Sequence variants of a nanobody against a hemerythrin HHE domain protein

The nanobody covered a largely helical surface of the hemerythrin HHE cation binding domain protein from Eubacteriales. One side of this surface was rich in lysine and arginine, while the other presented glutamates alongside an alanine and a tyrosine. All structures and binding effects described here were computed, not measured in a laboratory.

Target sequence: MNNIELLKKEHENIQRMLDVVHKASLDVLLNDQIDVDDFKKTVAFIRRYADKTHHGKEEKYLFKAMVEDLGGPAEKVIQGGMLIEHDLGRLYVSDLDEALDSFKENPSDENKLAILVAAGSYEHLLRRHIQKENDTVFTFGEKHLPQKSMEWVEEQSRAFEADSENAAEREYQLQVLKELEEKYL

Starting nanobody: EVQLVESGGGVVQPGGSLRLSCAASGFTISTANMYWYRQAAGIERELIASIFEEHGTLYADSVKGRFTISRDNSENTMYLQMNSLRAEDTGLYYCVKGPDASDYDYDLEDTRHWGQGTLVTVSS

Numbering runs sequentially along each chain and follows no antibody scheme. At the start, CDR1 and part of the framework faced the target's Glu165 and Glu169, CDR2 reached from its Tyr172 to its Arg48, and CDR3 extended toward its Lys60 and Arg90. Each round mutated the parent, meaning the best design up to that point.

1. With Gly56Ser in place, the binder was predicted to fall far short of the parent. The backbone of this CDR2 glycine had hydrogen-bonded to target Tyr172, and the variant could not be placed reliably on the target. The loop may need a backbone shape or a close approach that only glycine allows, and glycine stayed.

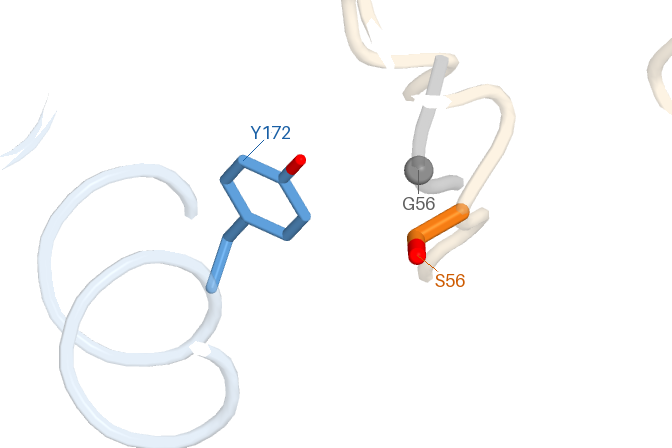
Gly56Ser near target Tyr172, with the old residue in gray, the new one in orange and the target in blue. The close-ups each come from a single predicted structure, whose polar contacts are dashed; some don't hold up in repeat predictions, and the text doesn't count them.

2. Pro99Trp, when placed in the parent, shifted predicted binding sharply for the worse and was dropped. The CDR3 proline had made a backbone hydrogen bond to target Arg48, whereas tryptophan gave no dependable binding geometry. Its large ring was possibly too bulky for this site.

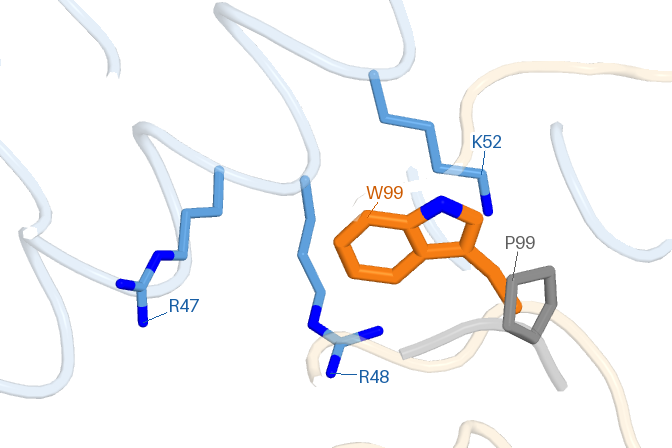
Pro99Trp with target Arg47, Arg48 and Lys52.

3. Grafting Glu54Thr onto the parent greatly improved its modelled grip on the target. The CDR2 glutamate had rested against target Ala44. Threonine instead lay against target Lys41 and hydrogen-bonded to Tyr172 through both backbone and side chain. A short, hydroxyl-bearing residue seemed well suited to linking the two sides of the site, and this variant became the parent.

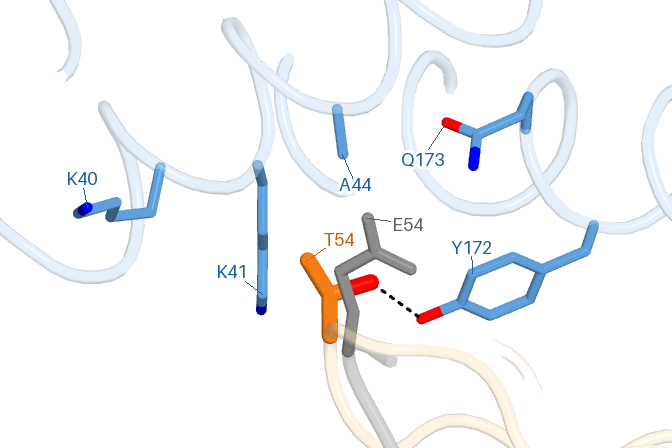
Glu54Thr among target Lys40, Lys41, Ala44 and Tyr172.

4. Against the parent, Pro99Tyr with Ser102Asp was predicted to make a much poorer binder, and neither was kept. Tyr99 retained the backbone bond to target Arg48 and leaned on Lys52, while Asp102 lost serine's glancing contact with target Arg47. Elsewhere, binder Arg112 gained a salt bridge to target Asp163, and binder Leu47 left target Glu165. An aromatic ring at 99 was again suspect, but the pairing left the cause open.

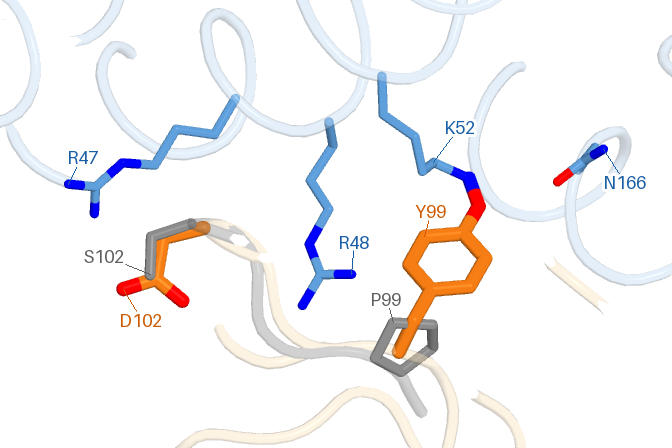
Pro99Tyr and Ser102Asp with target Arg47, Arg48, Lys52 and Asn166.

5. For the Gly56Leu and Leu58Tyr variant, computed affinity declined steeply, so the parent stood. Binder Leu58 had nestled against target Ala168, Glu171 and Tyr172, beside the glycine's backbone bond, and no trustworthy complex emerged for the variant. After round 1, losing the glycine seemed explanation enough, leaving the effect of Tyr58 unknown.

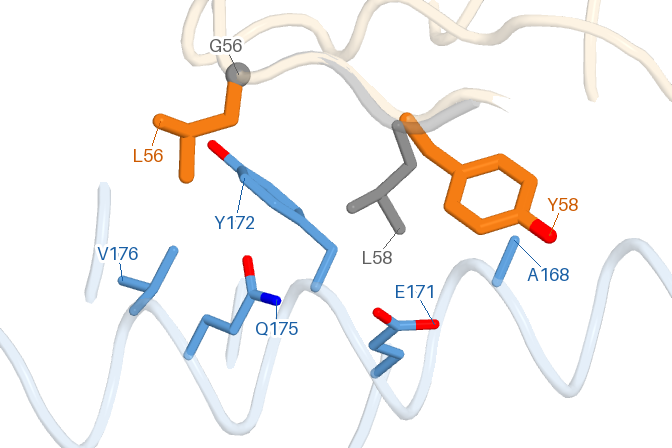
Gly56Leu and Leu58Tyr laid onto the parent's pose, near target Ala168, Glu171 and Tyr172.

6. The expected effect of Asn33Ser, Glu53Asp and Ser102Asp on affinity was detrimental, and the set was discarded. In CDR1, Asn33 had hydrogen-bonded to target Glu169, which serine only grazed. Asp53 preserved the salt bridge to target Arg48, and residue 102 still brushed target Arg47. Binder Thr54 also slipped off target Lys41. The lost hydrogen bond was a plausible cost, though not an isolated one.

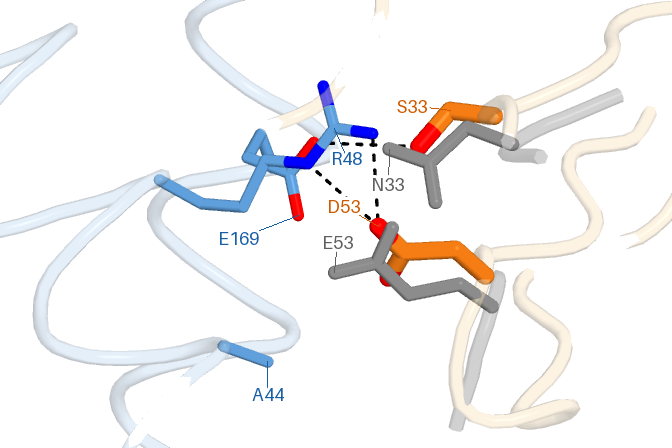
Glu53Asp and Asn33Ser with target Ala44, Arg48 and Glu169.

7. With Ala101Val, Ser102Asp and Thr111Ser in place, the modelled binder underperformed the parent by a wide margin and was set aside. Valine lay against target Arg47 and Arg48 as alanine had, while Asp102 and Ser111 made no lasting contact. Binder Tyr104 even gained a hydrogen bond to target Asp51, so the contacts did not explain the decline.

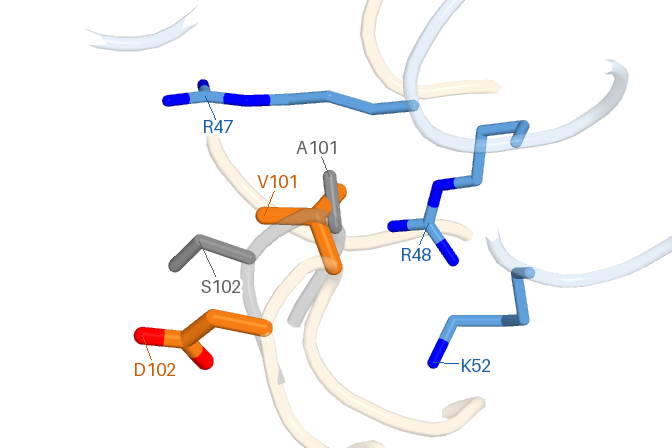
Ala101Val and Ser102Asp beside target Arg47, Arg48 and Lys52.

8. Asn33Asp and Gly56Val, when placed in the parent, moved predicted binding strongly in the wrong direction, and neither was retained. The original residues had hydrogen-bonded to target Glu169 and Tyr172 respectively, but the variant found no convincing position. Loss of the glycine probably contributed, and an acid facing Glu169 may have added repulsion.

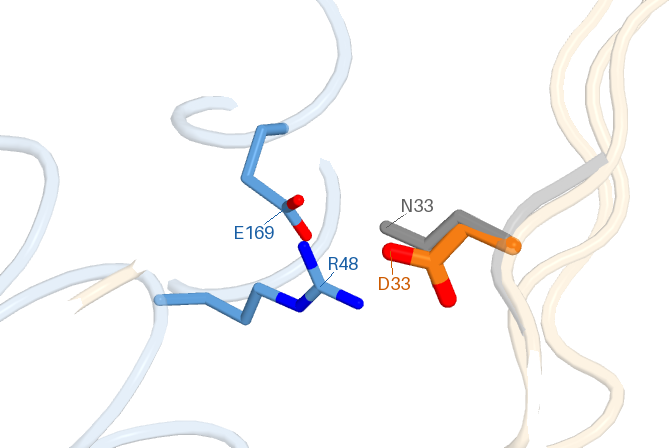
Asn33Asp laid onto the parent's pose, with target Arg48 and Glu169.

9. Grafting His55Gly and Ser102Thr onto the parent improved its predicted grip, and both were carried forward. His55 had only skimmed target Tyr172, and glycine made no steady contact. Thr102 settled against target Arg47, which serine had scarcely reached. The extra methyl group may have added packing, or glycine may have eased the CDR2 turn, but their shares could not be separated.

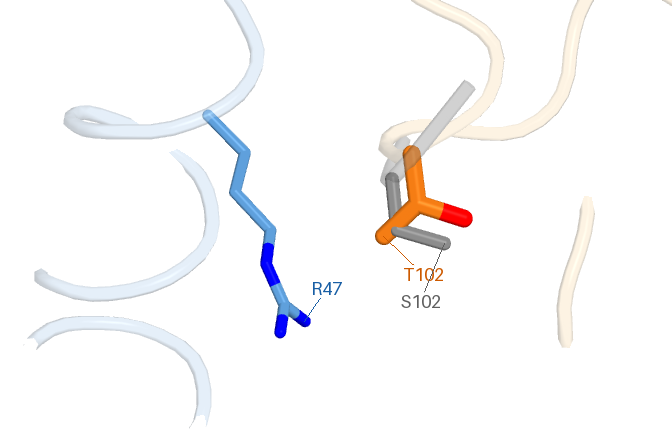
Ser102Thr next to target Arg47.

10. Against the parent, Ala32Ser was predicted to leave binding essentially unchanged. Neither residue at this CDR1 position engaged the target, so the added hydroxyl presumably had little to offer. Binder Tyr104 lost its packing against target Asp51 without evident cost, and alanine stayed.

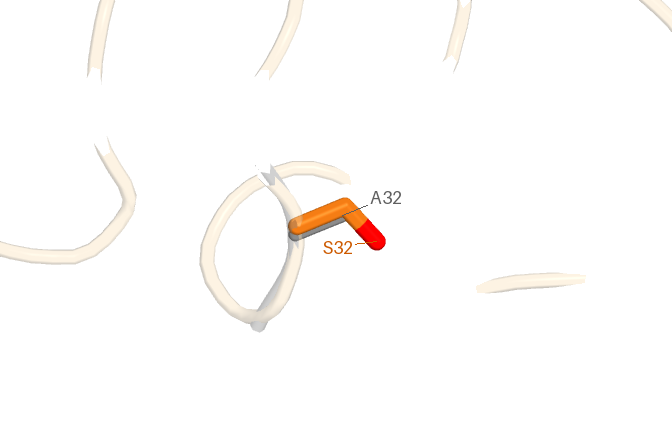
Ala32Ser, with no target residue close enough to be drawn.

11. For the Glu53Tyr and Asp100Glu variant, predicted affinity declined, and the parent was kept. Tyr53 lay against target Ala44 and Arg48 but gave up the salt bridge to the latter, and Glu100 lost aspartate's backbone bond to target Lys52. Binder Pro99 traded its hydrogen bond to Arg48 for packing, while binder Ala101 came away from Arg47 and Arg48. Packing seemed a poor substitute for polar bonds on this basic patch.

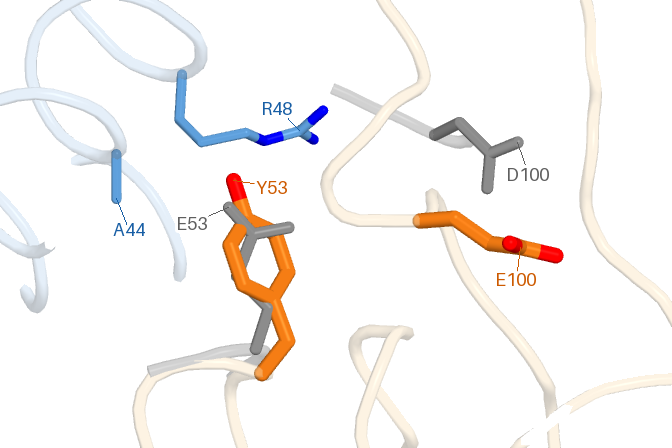
Glu53Tyr and Asp100Glu with target Ala44 and Arg48.

12. The computed effect of Gly56Tyr with Arg112Lys on affinity was severely detrimental, and both were dropped. Tyr56 rested on target Tyr172 and Gln175 without glycine's backbone bond, and binder Glu53 lost its salt bridge to target Arg48. Lys112 reproduced arginine's packing and salt bridge with target Glu165, making the glycine replacement the likelier cause.

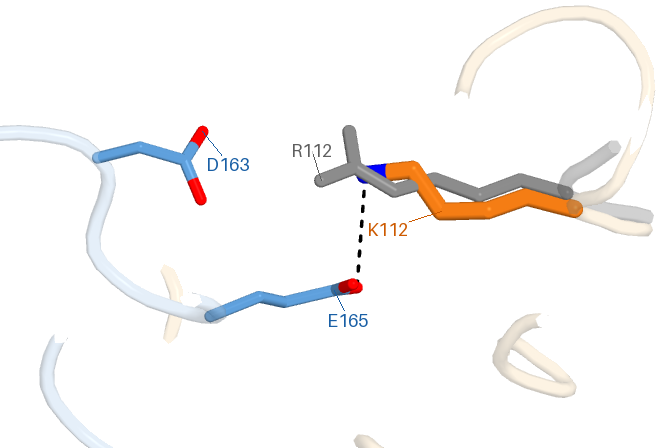
Arg112Lys near target Asp163 and Glu165.

13. With Tyr104Leu in place, the binder was predicted to roughly match the parent. Tyrosine had contacted target Asp51 and Arg90, whereas leucine reached only Arg90, to which binder Tyr106 gained a hydrogen bond. The ring at 104 therefore seemed dispensable, although the parent retained it.

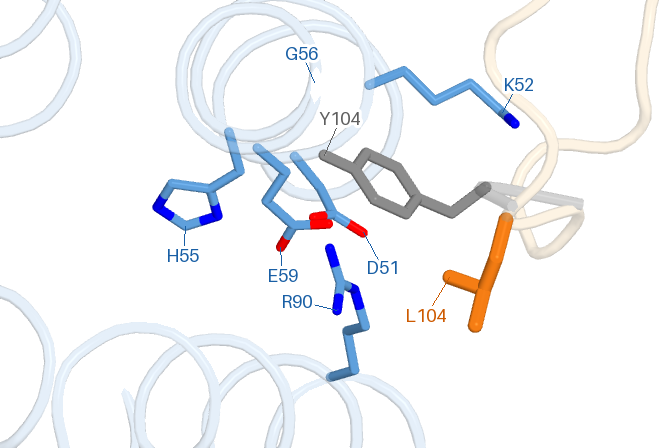
Tyr104Leu among target Asp51, Lys52, His55, Glu59 and Arg90.

14. Pro99Glu, when placed in the parent, left modelled binding about where it was and was not adopted. Glutamate maintained the backbone bond to target Arg48 and added a salt bridge to Lys52, perhaps offset by the loss of proline's rigidity. Proline was evidently not essential, which fitted bulky rings being the trouble in rounds 2 and 4.

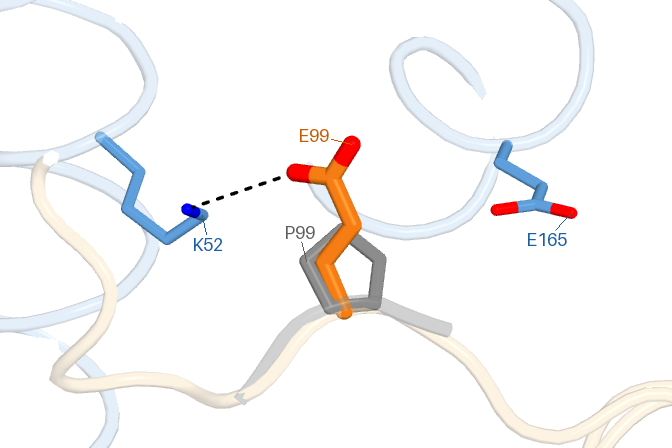
Pro99Glu with target Lys52 and Glu165.

15. Grafting Leu108Arg, Asp110Lys and Thr111His onto the parent tightened its predicted grip, giving a new parent. Leu108 had just grazed target Asn166, whereas arginine formed a salt bridge with Asp163 in a target loop. Residues 110 and 111 made no steady contact before or after. Binder Tyr106 gained a hydrogen bond to target Asp51 and packing against Asp51 and Glu59, though binder Arg112 lost its packing against target Glu165. Added positive charge plausibly suited this acidic region, but no mutation was tested alone.

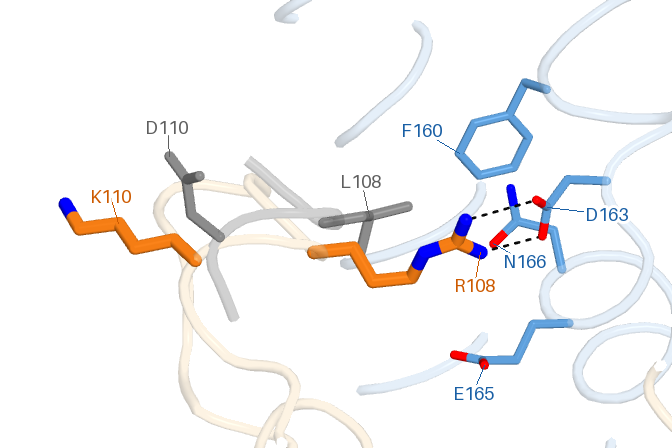
Leu108Arg and Asp110Lys near target Phe160, Asp163, Glu165 and Asn166.

16. Against the parent, Asn33Asp, Thr54Asp and Ala101Glu were predicted to yield a poorer binder and were not kept. Asp33 formed a salt bridge with target Arg48 but sat near the like-charged Glu169. Asp54 still bonded to target Tyr172 but left Lys41, and Glu101 lost alanine's contacts with target Arg47 and Arg48. The backbone bonds from binder Gly56 and Pro99 also disappeared. These costs apparently outweighed new contacts from binder Arg108 to target Asn166 and Glu169.

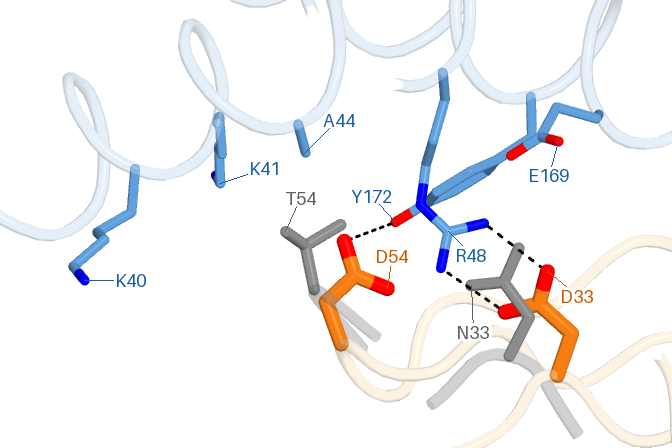
Thr54Asp and Asn33Asp with target Lys41, Arg48, Glu169 and Tyr172.

17. For the Ser50Tyr variant, computed affinity fell sharply, and serine stayed. Tyrosine pressed against target Ala168, which serine had hardly touched, while binder Thr54 lost contact with target Lys41. The ring may have displaced CDR2, although the contacts alone did not account for so large a drop.

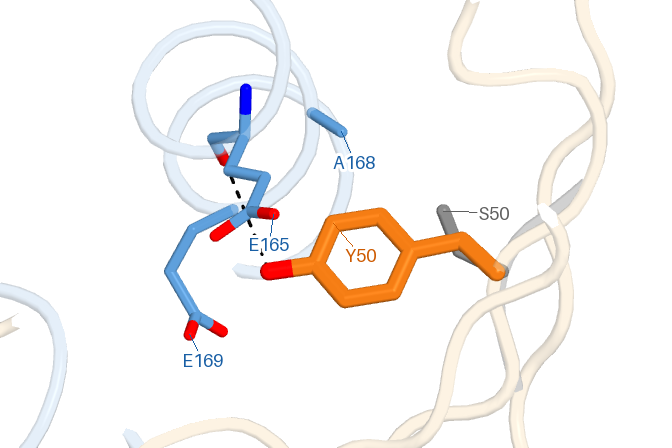
Ser50Tyr facing target Glu165, Ala168 and Glu169.

The best design overall came from round 15 and was predicted to bind far better than the start, with a confidently modelled interface. It carried Glu54Thr, His55Gly, Ser102Thr, Leu108Arg, Asp110Lys and Thr111His.

Final nanobody: EVQLVESGGGVVQPGGSLRLSCAASGFTISTANMYWYRQAAGIERELIASIFETGGTLYADSVKGRFTISRDNSENTMYLQMNSLRAEDTGLYYCVKGPDATDYDYDREKHRHWGQGTLVTVSS

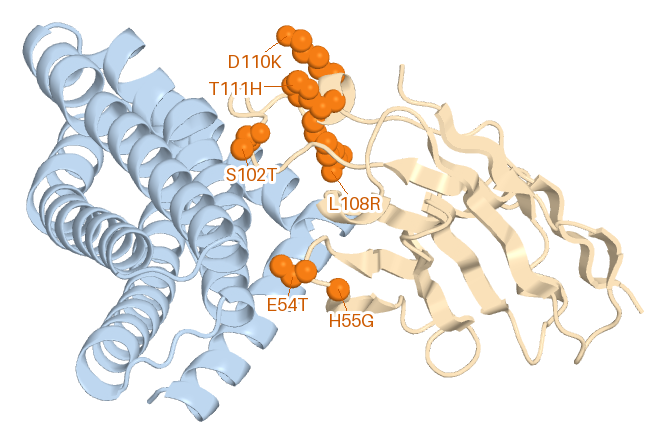
The final complex, with the target in pale blue, the binder in pale orange and side chains that differ from the start as orange spheres.

Around target Tyr172, the predictions favored a compact CDR2, with threonine at 54 for hydrogen bonding, glycine at 56 and a small residue at 50. Binder Phe52 and Leu58 supplied hydrophobic packing over target Ala168 and Tyr172, though neither was varied alone. On the basic side, the favored design paired an acid at 53 with target Arg48 and laid the small Ala101 and Thr102 against target Arg47. Its CDR3 backbone bonded to target Arg48 and Lys52, and its Tyr106 to target Asp51 and Arg90. On the acidic side, it offered neutral Asn33 to target Glu169, Arg108 to target Asp163, and Tyr37 and Arg112 to target Glu165.

The predictions tolerated serine at binder position 32, glutamate at 99 and leucine at 104. They weighed most clearly against replacing binder Gly56 or putting large aromatic rings at 50 or 99. Aspartate at 33 or 102 and larger residues at 101 appeared only in poorer variants, but always with other mutations, so the case against them was less certain.